# Nanobody design against a DUF3168 domain-containing protein from Gemella

Target sequence: MNNILTTVYEALTDLGIPVAYFNFDKTEEIQAPFIIFRNTKKIVSADSDIYCYKHEFNIELYYHGGDDELAENFRETLYGIKKVVNYEQTPLEGVVLLRATFDLLEEKGETNEQ

Starting nanobody, numbered sequentially along the chain: QVQLVESGGGLVQAGGSLRLSCAASGSIFFSIYMGWYRQAPGKQREVVATSATNNYWDYADSVKGRFTISRDNDKNTVDLQMNNLKPEDTADYYCRAIDIDHSGTLKSYWGQGTQVTVSS

Predicted structure:
Amino acid sequence: MNNILTTVYEALTDLGIPVAYFNFDKTEEIQAPFIIFRNTKKIVSADSDIYCYKHEFNIELYYHGGDDELAENFRETLYGIKKVVNYEQTPLEGVVLLRATFDLLEEKGETNEQ
Amino acid sequence: QVQLVESGGGLVQAGGSLRLSCAASGSIFFSIYMGWYRQAPGKQREVVATSATNNYWDYADSVKGRFTISRDNDKNTVDLQMNNLKPEDTADYYCRAIDIDHSGTLKSYWGQGTQVTVSS
Repeated sequence: MNNILTTVYEALTDLGIPVAYFNFDKTEEIQAPFIIFRNTKKIVSADSDIYCYKHEFNIELYYHGGDDELAENFRETLYGIKKVVNYEQTPLEGVVLLRATFDLLEEKGETNEQ
Repeated sequence: QVQLVESGGGLVQAGGSLRLSCAASGSIFFSIYMGWYRQAPGKQREVVATSATNNYWDYADSVKGRFTISRDNDKNTVDLQMNNLKPEDTADYYCRAIDIDHSGTLKSYWGQGTQVTVSS
């Protein structure tokens, strides 16, 4: 796993709730709040050379409505990663989906640590 | 209680097409993930096609360009259109859904399976 995915994962786990990449694969029951995140990685090239890789992140917080502190902590955590994040909130009767989308760039081969 | 019921399996000649359908009944409220898996005799179950929130779609490399997953949230159904079928597509096909209910519980459900046999 590259440093960008690890950075995002570790930041999310600092919120102290379950976090899964893509989905929770087990059959176990998981109670909100939890986070599921996904990304796509695209090559960004110009003039036939690869400049960098673009990671398009989709991060979904599922939480109980009324937990404004968790929702704010989630936003602050992501602000520490990316200053411009698009948020969309979807009520699901008692549960709220707060979806964050943003892009991060991974430079070609320059840093692959931490 | 949620039940997933697959249909549309059967015997088809290579190059043919089948459409699998998976219907969810019971107290399904919000499916964050629906997908198709398959298991050939003597092999582990593998993912074939998945659909998740935010218009996410993914396919196993072996079926890209031939299979198409589609989802209808109003009917709580997910379909798998399988074109240009090959003998190696022979397997039991299973539907899976991951649902979050109104109390905030995330549960995973599996269907009973439908058999697809592709003859050469």

All structures and outcomes described here were predicted by computation, and none was measured in an experiment.

## CDR2 and CDR3 along the target's strands

The first design had serine in place of Asn54 in CDR2 and glycine in place of Asp101 in CDR3, and it was a poorer predicted binder than the starting nanobody. Asn54 had rested against the target's Asn58 and Arg99, whereas serine hydrogen-bonded to target Glu60 and Arg99. Asp101 had only grazed target Val95, and glycine made no lasting contact. Glycine may have loosened the loop, but neither change was tested alone.

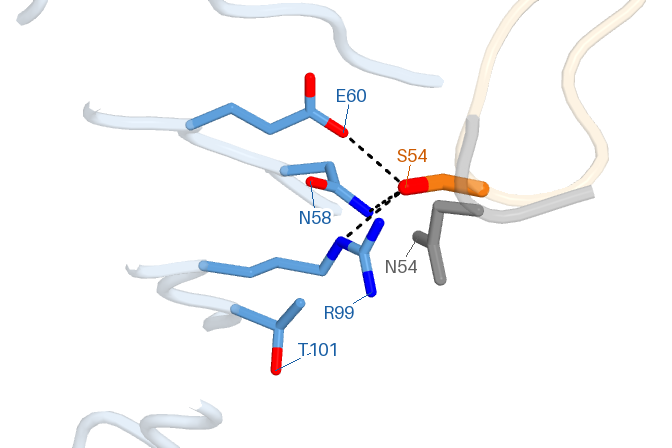
Serine in place of Asn54, with the old side chain in gray, the new one in orange, and target Asn58, Glu60, Arg99 and Thr101 in blue. These views use one predicted model apiece and draw its polar contacts as dashes; the text follows the consensus of the predictions, so the two can differ.

Aspartate in place of Gly104 in CDR3 came out far behind the starting nanobody in the prediction. Gly104 had formed a backbone-to-backbone hydrogen bond with target Ala32, and the variant could not be placed reliably on the target. Such a close approach of two main chains probably left little room for a side chain, or required a bend that glycine adopts most easily.

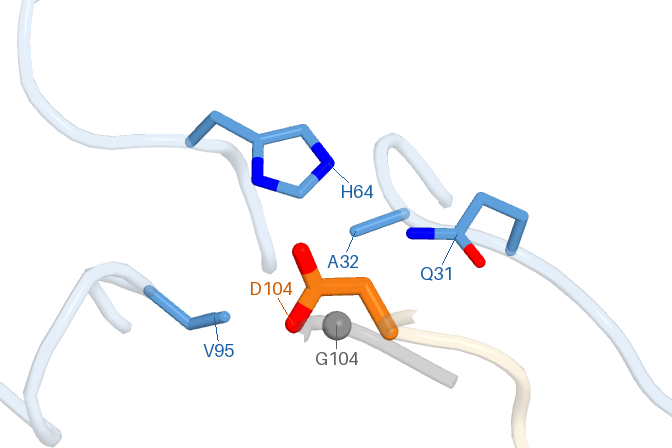
Aspartate in place of Gly104, laid onto the earlier design's pose beside target Gln31, Ala32, His64 and Val95.

A design with aspartate in place of Asn54, asparagine in place of Arg96 and phenylalanine in place of Leu106 underperformed the start in silico. In CDR3, Arg96 had formed a salt bridge with target Asp25, while Leu106 had nestled among target Phe24, Ile30 and Phe34 and paired its backbone with that of Ile30. The variant's binding mode was uncertain, so crowding by the new ring, loss of the salt bridge and the added charge in CDR2 all remained possible causes.

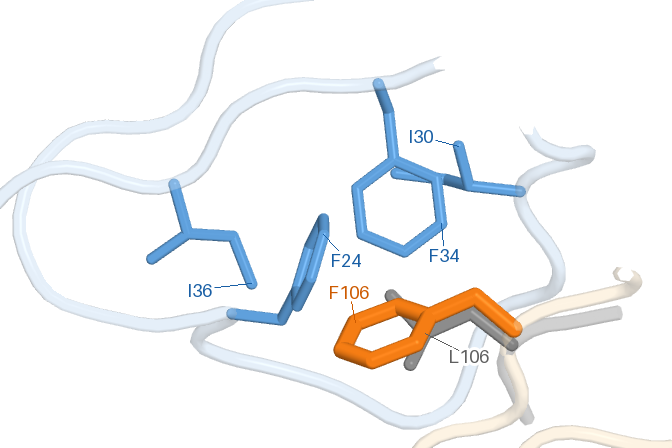
Phenylalanine in place of Leu106, with target Phe24, Ile30, Phe34 and Ile36.

Tyrosine in place of Phe29 in CDR1, with lysine in place of Arg96 and methionine in place of Thr105 in CDR3, left the prediction about level with the start. Phe29 had lain against target Leu92 and Glu93, but tyrosine only brushed Glu93, and lysine scarcely reached target Asp25. Methionine leaned on target Gln31, giving up threonine's hydrogen bond to it and its contact with target Glu29. New packing elsewhere, including binder Tyr33 on target Phe22, may have offset these losses. The changes were not kept.

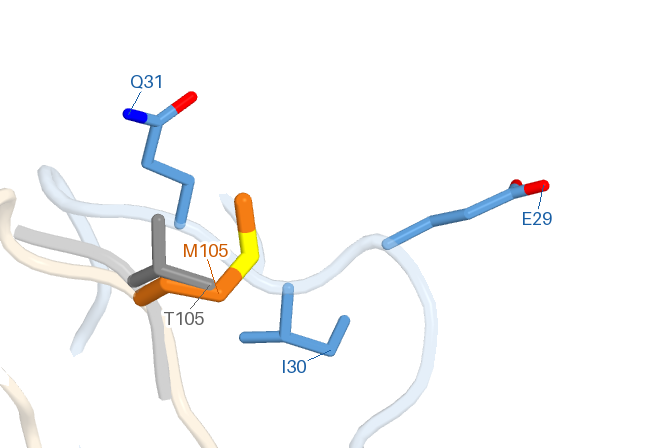
Methionine in place of Thr105, with target Glu29, Ile30 and Gln31.

## The surface around target Tyr62

Histidine in place of Ile32 in CDR1, aspartate in place of Tyr56 in CDR2 and arginine in place of Lys107 in CDR3 made a design inferior to the start by the score. Ile32 had contacted target Tyr62, Tyr56 had covered target Phe22 and Arg38, and Lys107 had lain along target Glu29. No dependable arrangement emerged for this complex, and with all three loops altered the loss could not be assigned to one change.

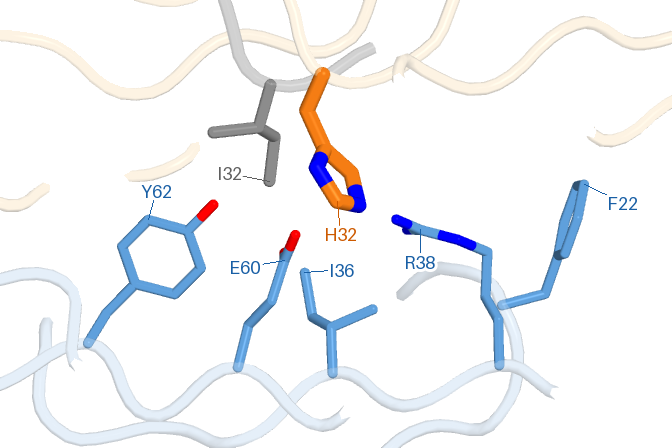
Histidine in place of Ile32, with target Phe22, Ile36, Arg38, Glu60 and Tyr62.

With methionine in place of His102 in CDR3, the nanobody performed about as well in silico as the start, and the change was dropped. Histidine had made only glancing contact with target Glu93 and Val95, and methionine did likewise with target Glu93 and Gly94. The position seemed to lie at the rim, where neither side chain contributed much.

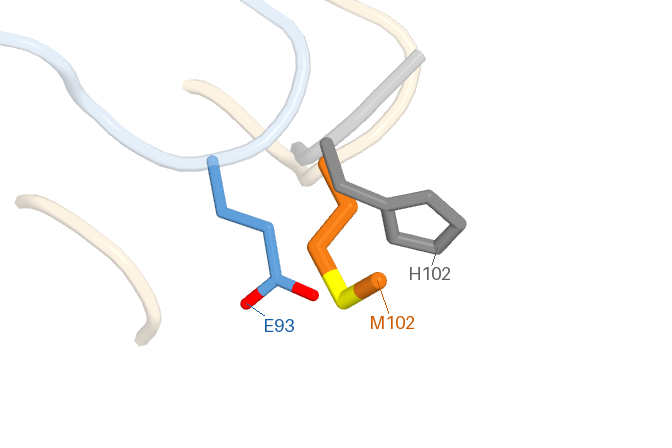
Methionine in place of His102, beside target Glu93.

Leucine in place of Phe30 in CDR1 gave a far poorer predicted binder than the start. The phenylalanine ring had spanned target Tyr62 and Leu92, and without it the nanobody had no well-defined position. Leucine is also hydrophobic, which suggested that the size and flat face of the ring mattered here.

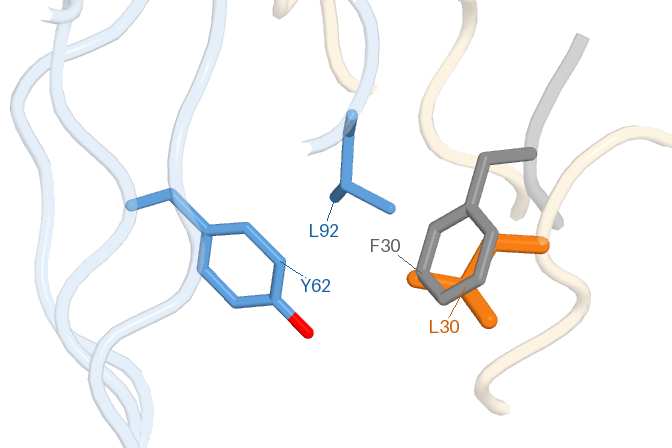
Leucine in place of Phe30, with target Tyr62 and Leu92.

Leucine in place of Ile100 in CDR3 came out ahead in the prediction, and this became the best design so far. Leucine kept isoleucine's packing against target Phe34 and Tyr62 and also reached target Val95. The two side chains are equal in size but branch at different carbons, so the gain probably reflected a closer fit to this hydrophobic patch. Leu100 was carried forward.

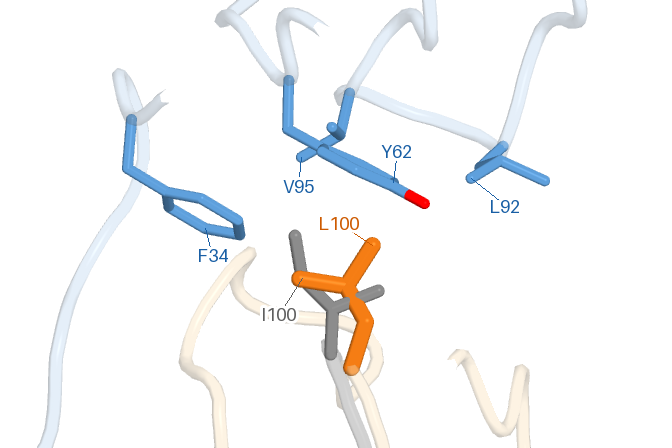
Leucine in place of Ile100, with target Phe34, Tyr62, Leu92 and Val95.

Tyrosine in place of Ile32 was far inferior by the score to the Leu100 design. It retained the contact with target Tyr62, added packing on target Ile36 and Arg38, and hydrogen-bonded to target Arg38 and Glu60, while binder Asn54 lost its contact with target Asn58. These contacts did not explain so large a drop. The bulky ring may have strained the fit or shielded charged groups from water at too high a cost.

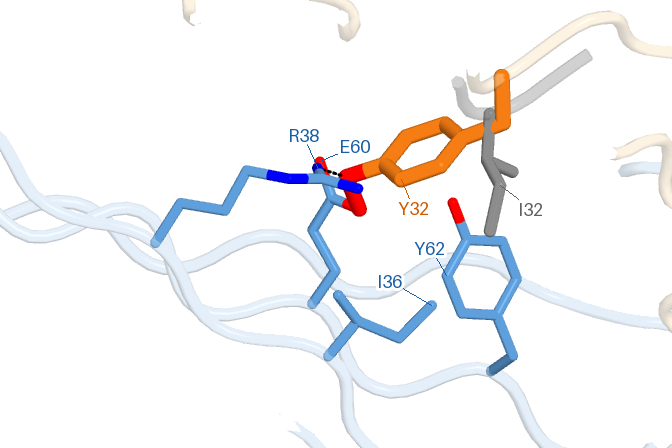
Tyrosine in place of Ile32, with target Ile36, Arg38, Glu60 and Tyr62.

## Target Arg38 and the flanking loops

Arginine in place of Tyr33 in CDR1, paired with tryptophan in place of Ser108 in CDR3, fell far behind the best design so far in the prediction. Tyr33 had only skimmed target Asn23, and Ser108 had had no consistent partner, yet the variant could not be positioned with any certainty. Lost contacts offered little explanation, though the new charge or bulk may have been hard to accommodate.

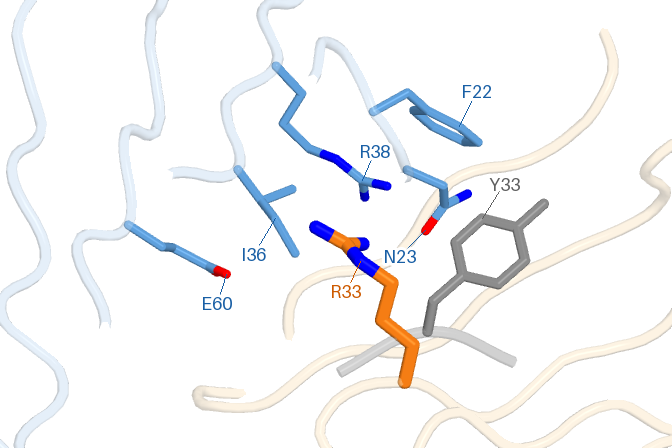
Arginine in place of Tyr33, with target Phe22, Asn23, Ile36, Arg38 and Glu60.

Aspartate in place of both Asn54 and Tyr56 underperformed the Leu100 design in silico. Asp54 traded packing on target Asn58 and Arg99 for a salt bridge with target Arg38 and a hydrogen bond to Asn58. Tyr56 had lain across target Phe22, Arg38 and Thr40 and bonded to the backbone of target Asn39, whereas Asp56 hardly met Arg38. The salt bridge apparently did not repay the losses, and nearby target Glu60 may have disfavored the extra negative charge.

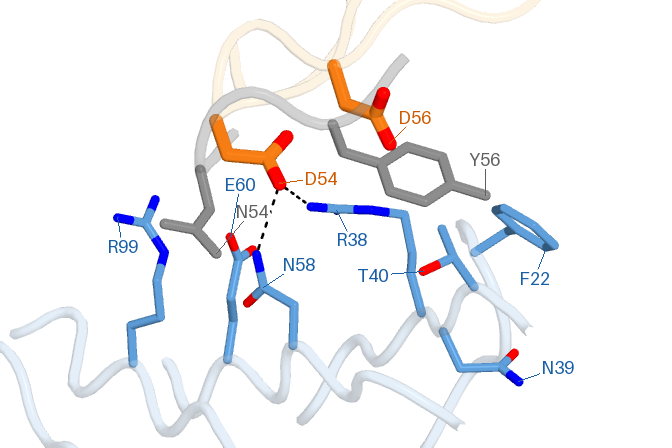
Aspartate in place of both Asn54 and Tyr56, with target Phe22, Arg38, Asn39, Thr40, Asn58, Glu60 and Arg99.

Lysine in place of Arg96, this time alone, roughly tied with the best design so far by the score and was not retained. In the Leu100 design, arginine had only lightly touched target Asn23 and Phe24, while lysine formed a salt bridge with target Asp25. An ion pair near solvent often gains little, because both charges are already well served by water, and that may have been the case here.

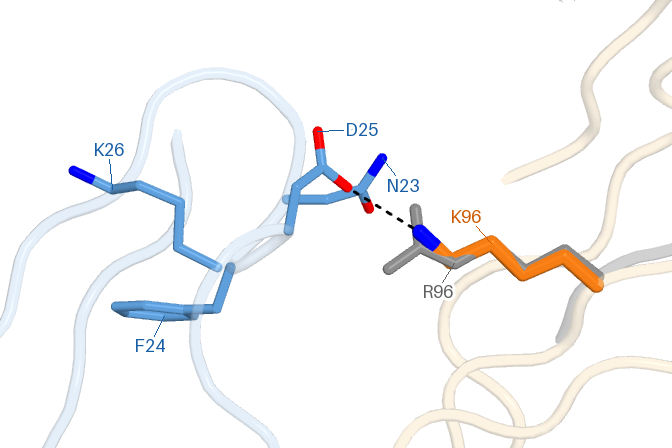
Lysine in place of Arg96, with target Asn23, Phe24, Asp25 and Lys26.

Tyrosine in place of Phe29, also alone, produced a poorer predicted binder than the Leu100 design. The ring stayed against target Glu93 but lost target Leu92, although binder Asn54 and Tyr56 gained hydrogen bonds. The added hydroxyl may have drawn the ring away from the nonpolar leucine. The same contact had disappeared in the earlier design containing Tyr29, where other differences could have masked the cost.

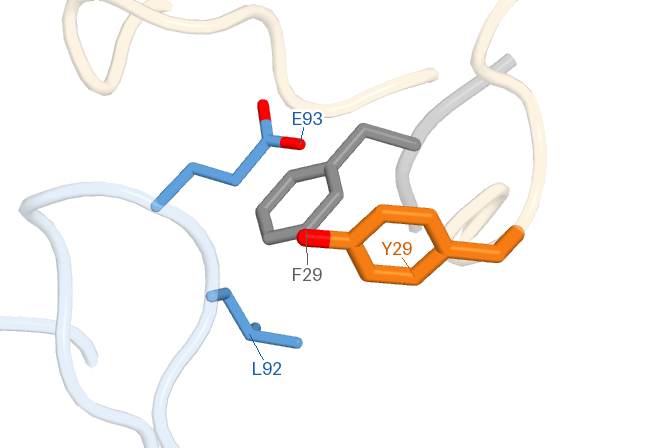
Tyrosine in place of Phe29, with the old binder laid onto the new pose beside target Leu92 and Glu93.

A design with histidine in place of Thr53 and glutamine in place of Tyr56 in CDR2, plus asparagine in place of Ile98 in CDR3, outperformed the best design so far in silico, and all three changes were carried forward. Thr53 had hydrogen-bonded to target Arg38 and Glu60, and Ile98 had rested on target Asn23, but neither replacement held a stable contact. Gln56 kept only the packing on target Arg38, and binder Asn54 loosened its hold. Binder Ile32 did gain target Ile36, and binder Arg96 bonded to the backbone of target Asp25. The interface may have resettled, but the contacts did not account for the gain.

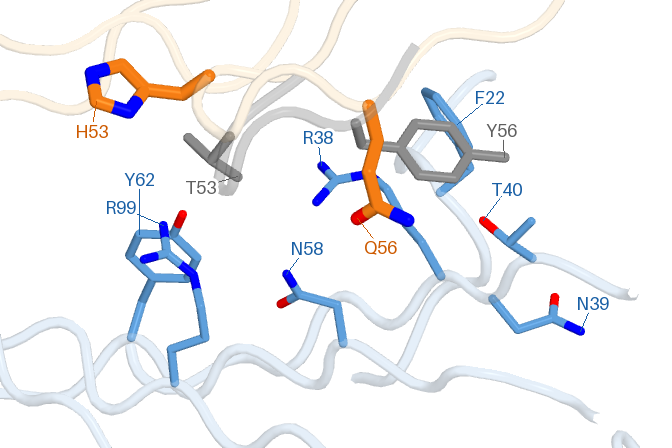
Glutamine in place of Tyr56 and histidine in place of Thr53, with target residues including Phe22, Arg38, Asn58 and Tyr62.

Serine in place of Thr50 and valine in place of Asn54, both in CDR2, were together superior by the score and gave the new best design so far. Serine sat against target Phe22 as threonine had, and valine, like asparagine, only brushed target Arg38, Asn58 and Glu60. The new contacts were in CDR3, where Arg96 packed against target Asp25 and bonded to the backbone of target Phe24, and Ser108 bonded to that of target Thr27. The benefit may therefore have been indirect, and neither change could be credited alone.

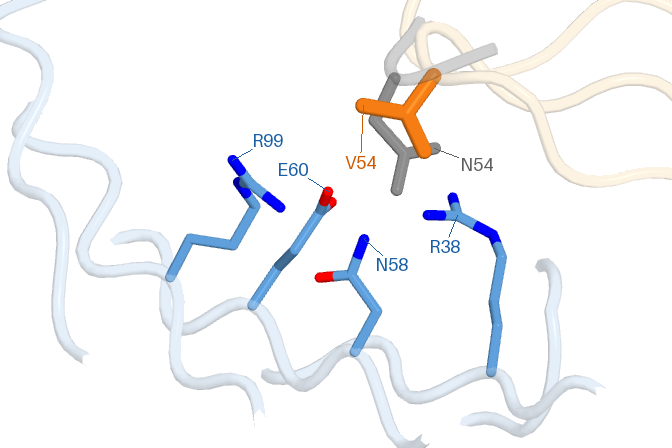
Valine in place of Asn54, with target Arg38, Asn58, Glu60 and Arg99.

## The hydrophobic patch at target Phe34 and Leu92

Methionine in place of both Phe30 and Tyr33, with phenylalanine in place of Leu100, came out far behind the best design so far in the prediction. Phe30 had engaged target Tyr62, Leu92 and Leu97, of which Met30 kept only Leu92. Met33 preserved tyrosine's contacts with target Phe22 and Asn23, and Phe100 added target Leu92 and Val95 to Phe34 and Tyr62. Losing the ring at position 30 was a plausible cause, given the earlier result with leucine, although the other changes may have contributed.

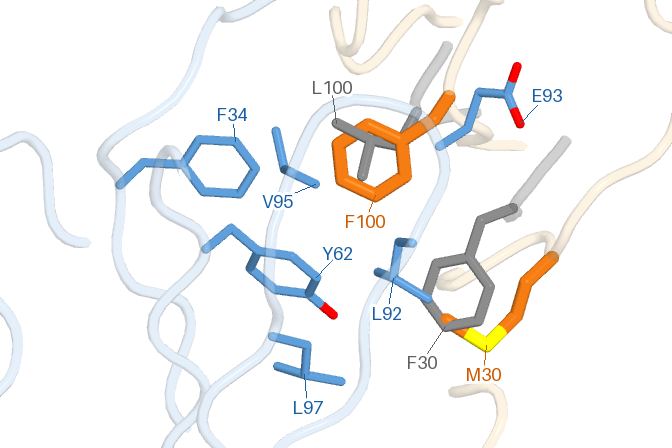
Phenylalanine in place of Leu100 and methionine in place of Phe30, with target Phe34, Tyr62, Leu92, Glu93, Val95 and Leu97.

## The whole interface

The best design overall carried Ser50, His53, Val54, Gln56, Asn98 and Leu100. It was a far better predicted binder than the starting nanobody, and its interface was modelled with confidence.

Final sequence: QVQLVESGGGLVQAGGSLRLSCAASGSIFFSIYMGWYRQAPGKQREVVASSAHVNQWDYADSVKGRFTISRDNDKNTVDLQMNNLKPEDTADYYCRANDLDHSGTLKSYWGQGTQVTVSS

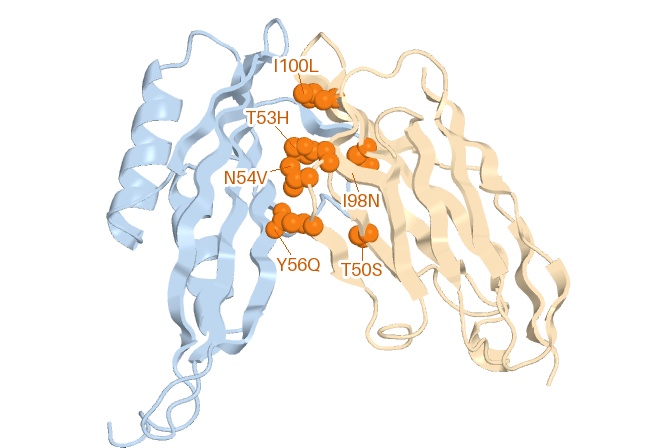
The final complex, with the target in pale blue, the binder in pale orange and the side chains that differ from the start as orange spheres.

The predictions favored well-fitted hydrophobic side chains over target Phe34, Tyr62 and Leu92: phenylalanine at binder positions 29 and 30, isoleucine at 32 and leucine at 100. They also favored a CDR3 running along the target's main chain, with binder Gly104, Leu106 and Ser108 bonded backbone to backbone with target Ala32, Ile30 and Glu28, respectively. Near target Asp25, either arginine or lysine served at binder position 96.

Around target Phe22, Arg38 and Glu60, the favored CDR2 had small residues at 50 and 54 and polar ones at 53 and 56. In the final model, binder His53 hydrogen-bonded to target Glu60 and Tyr62, binder Gln56 to target Asn58, and Asn98 of CDR3 to target Asn23, although these changes were tested only as a group.

The predictions argued against removing the binder's ring at 30, putting tyrosine at 29 or 32, and putting aspartate at 104. Less directly, they disfavored aspartate at 54 or 56 and the pairing of Arg33 with Trp108. Extra hydrogen bonds or salt bridges were not, by themselves, a reliable sign of a better predicted binder.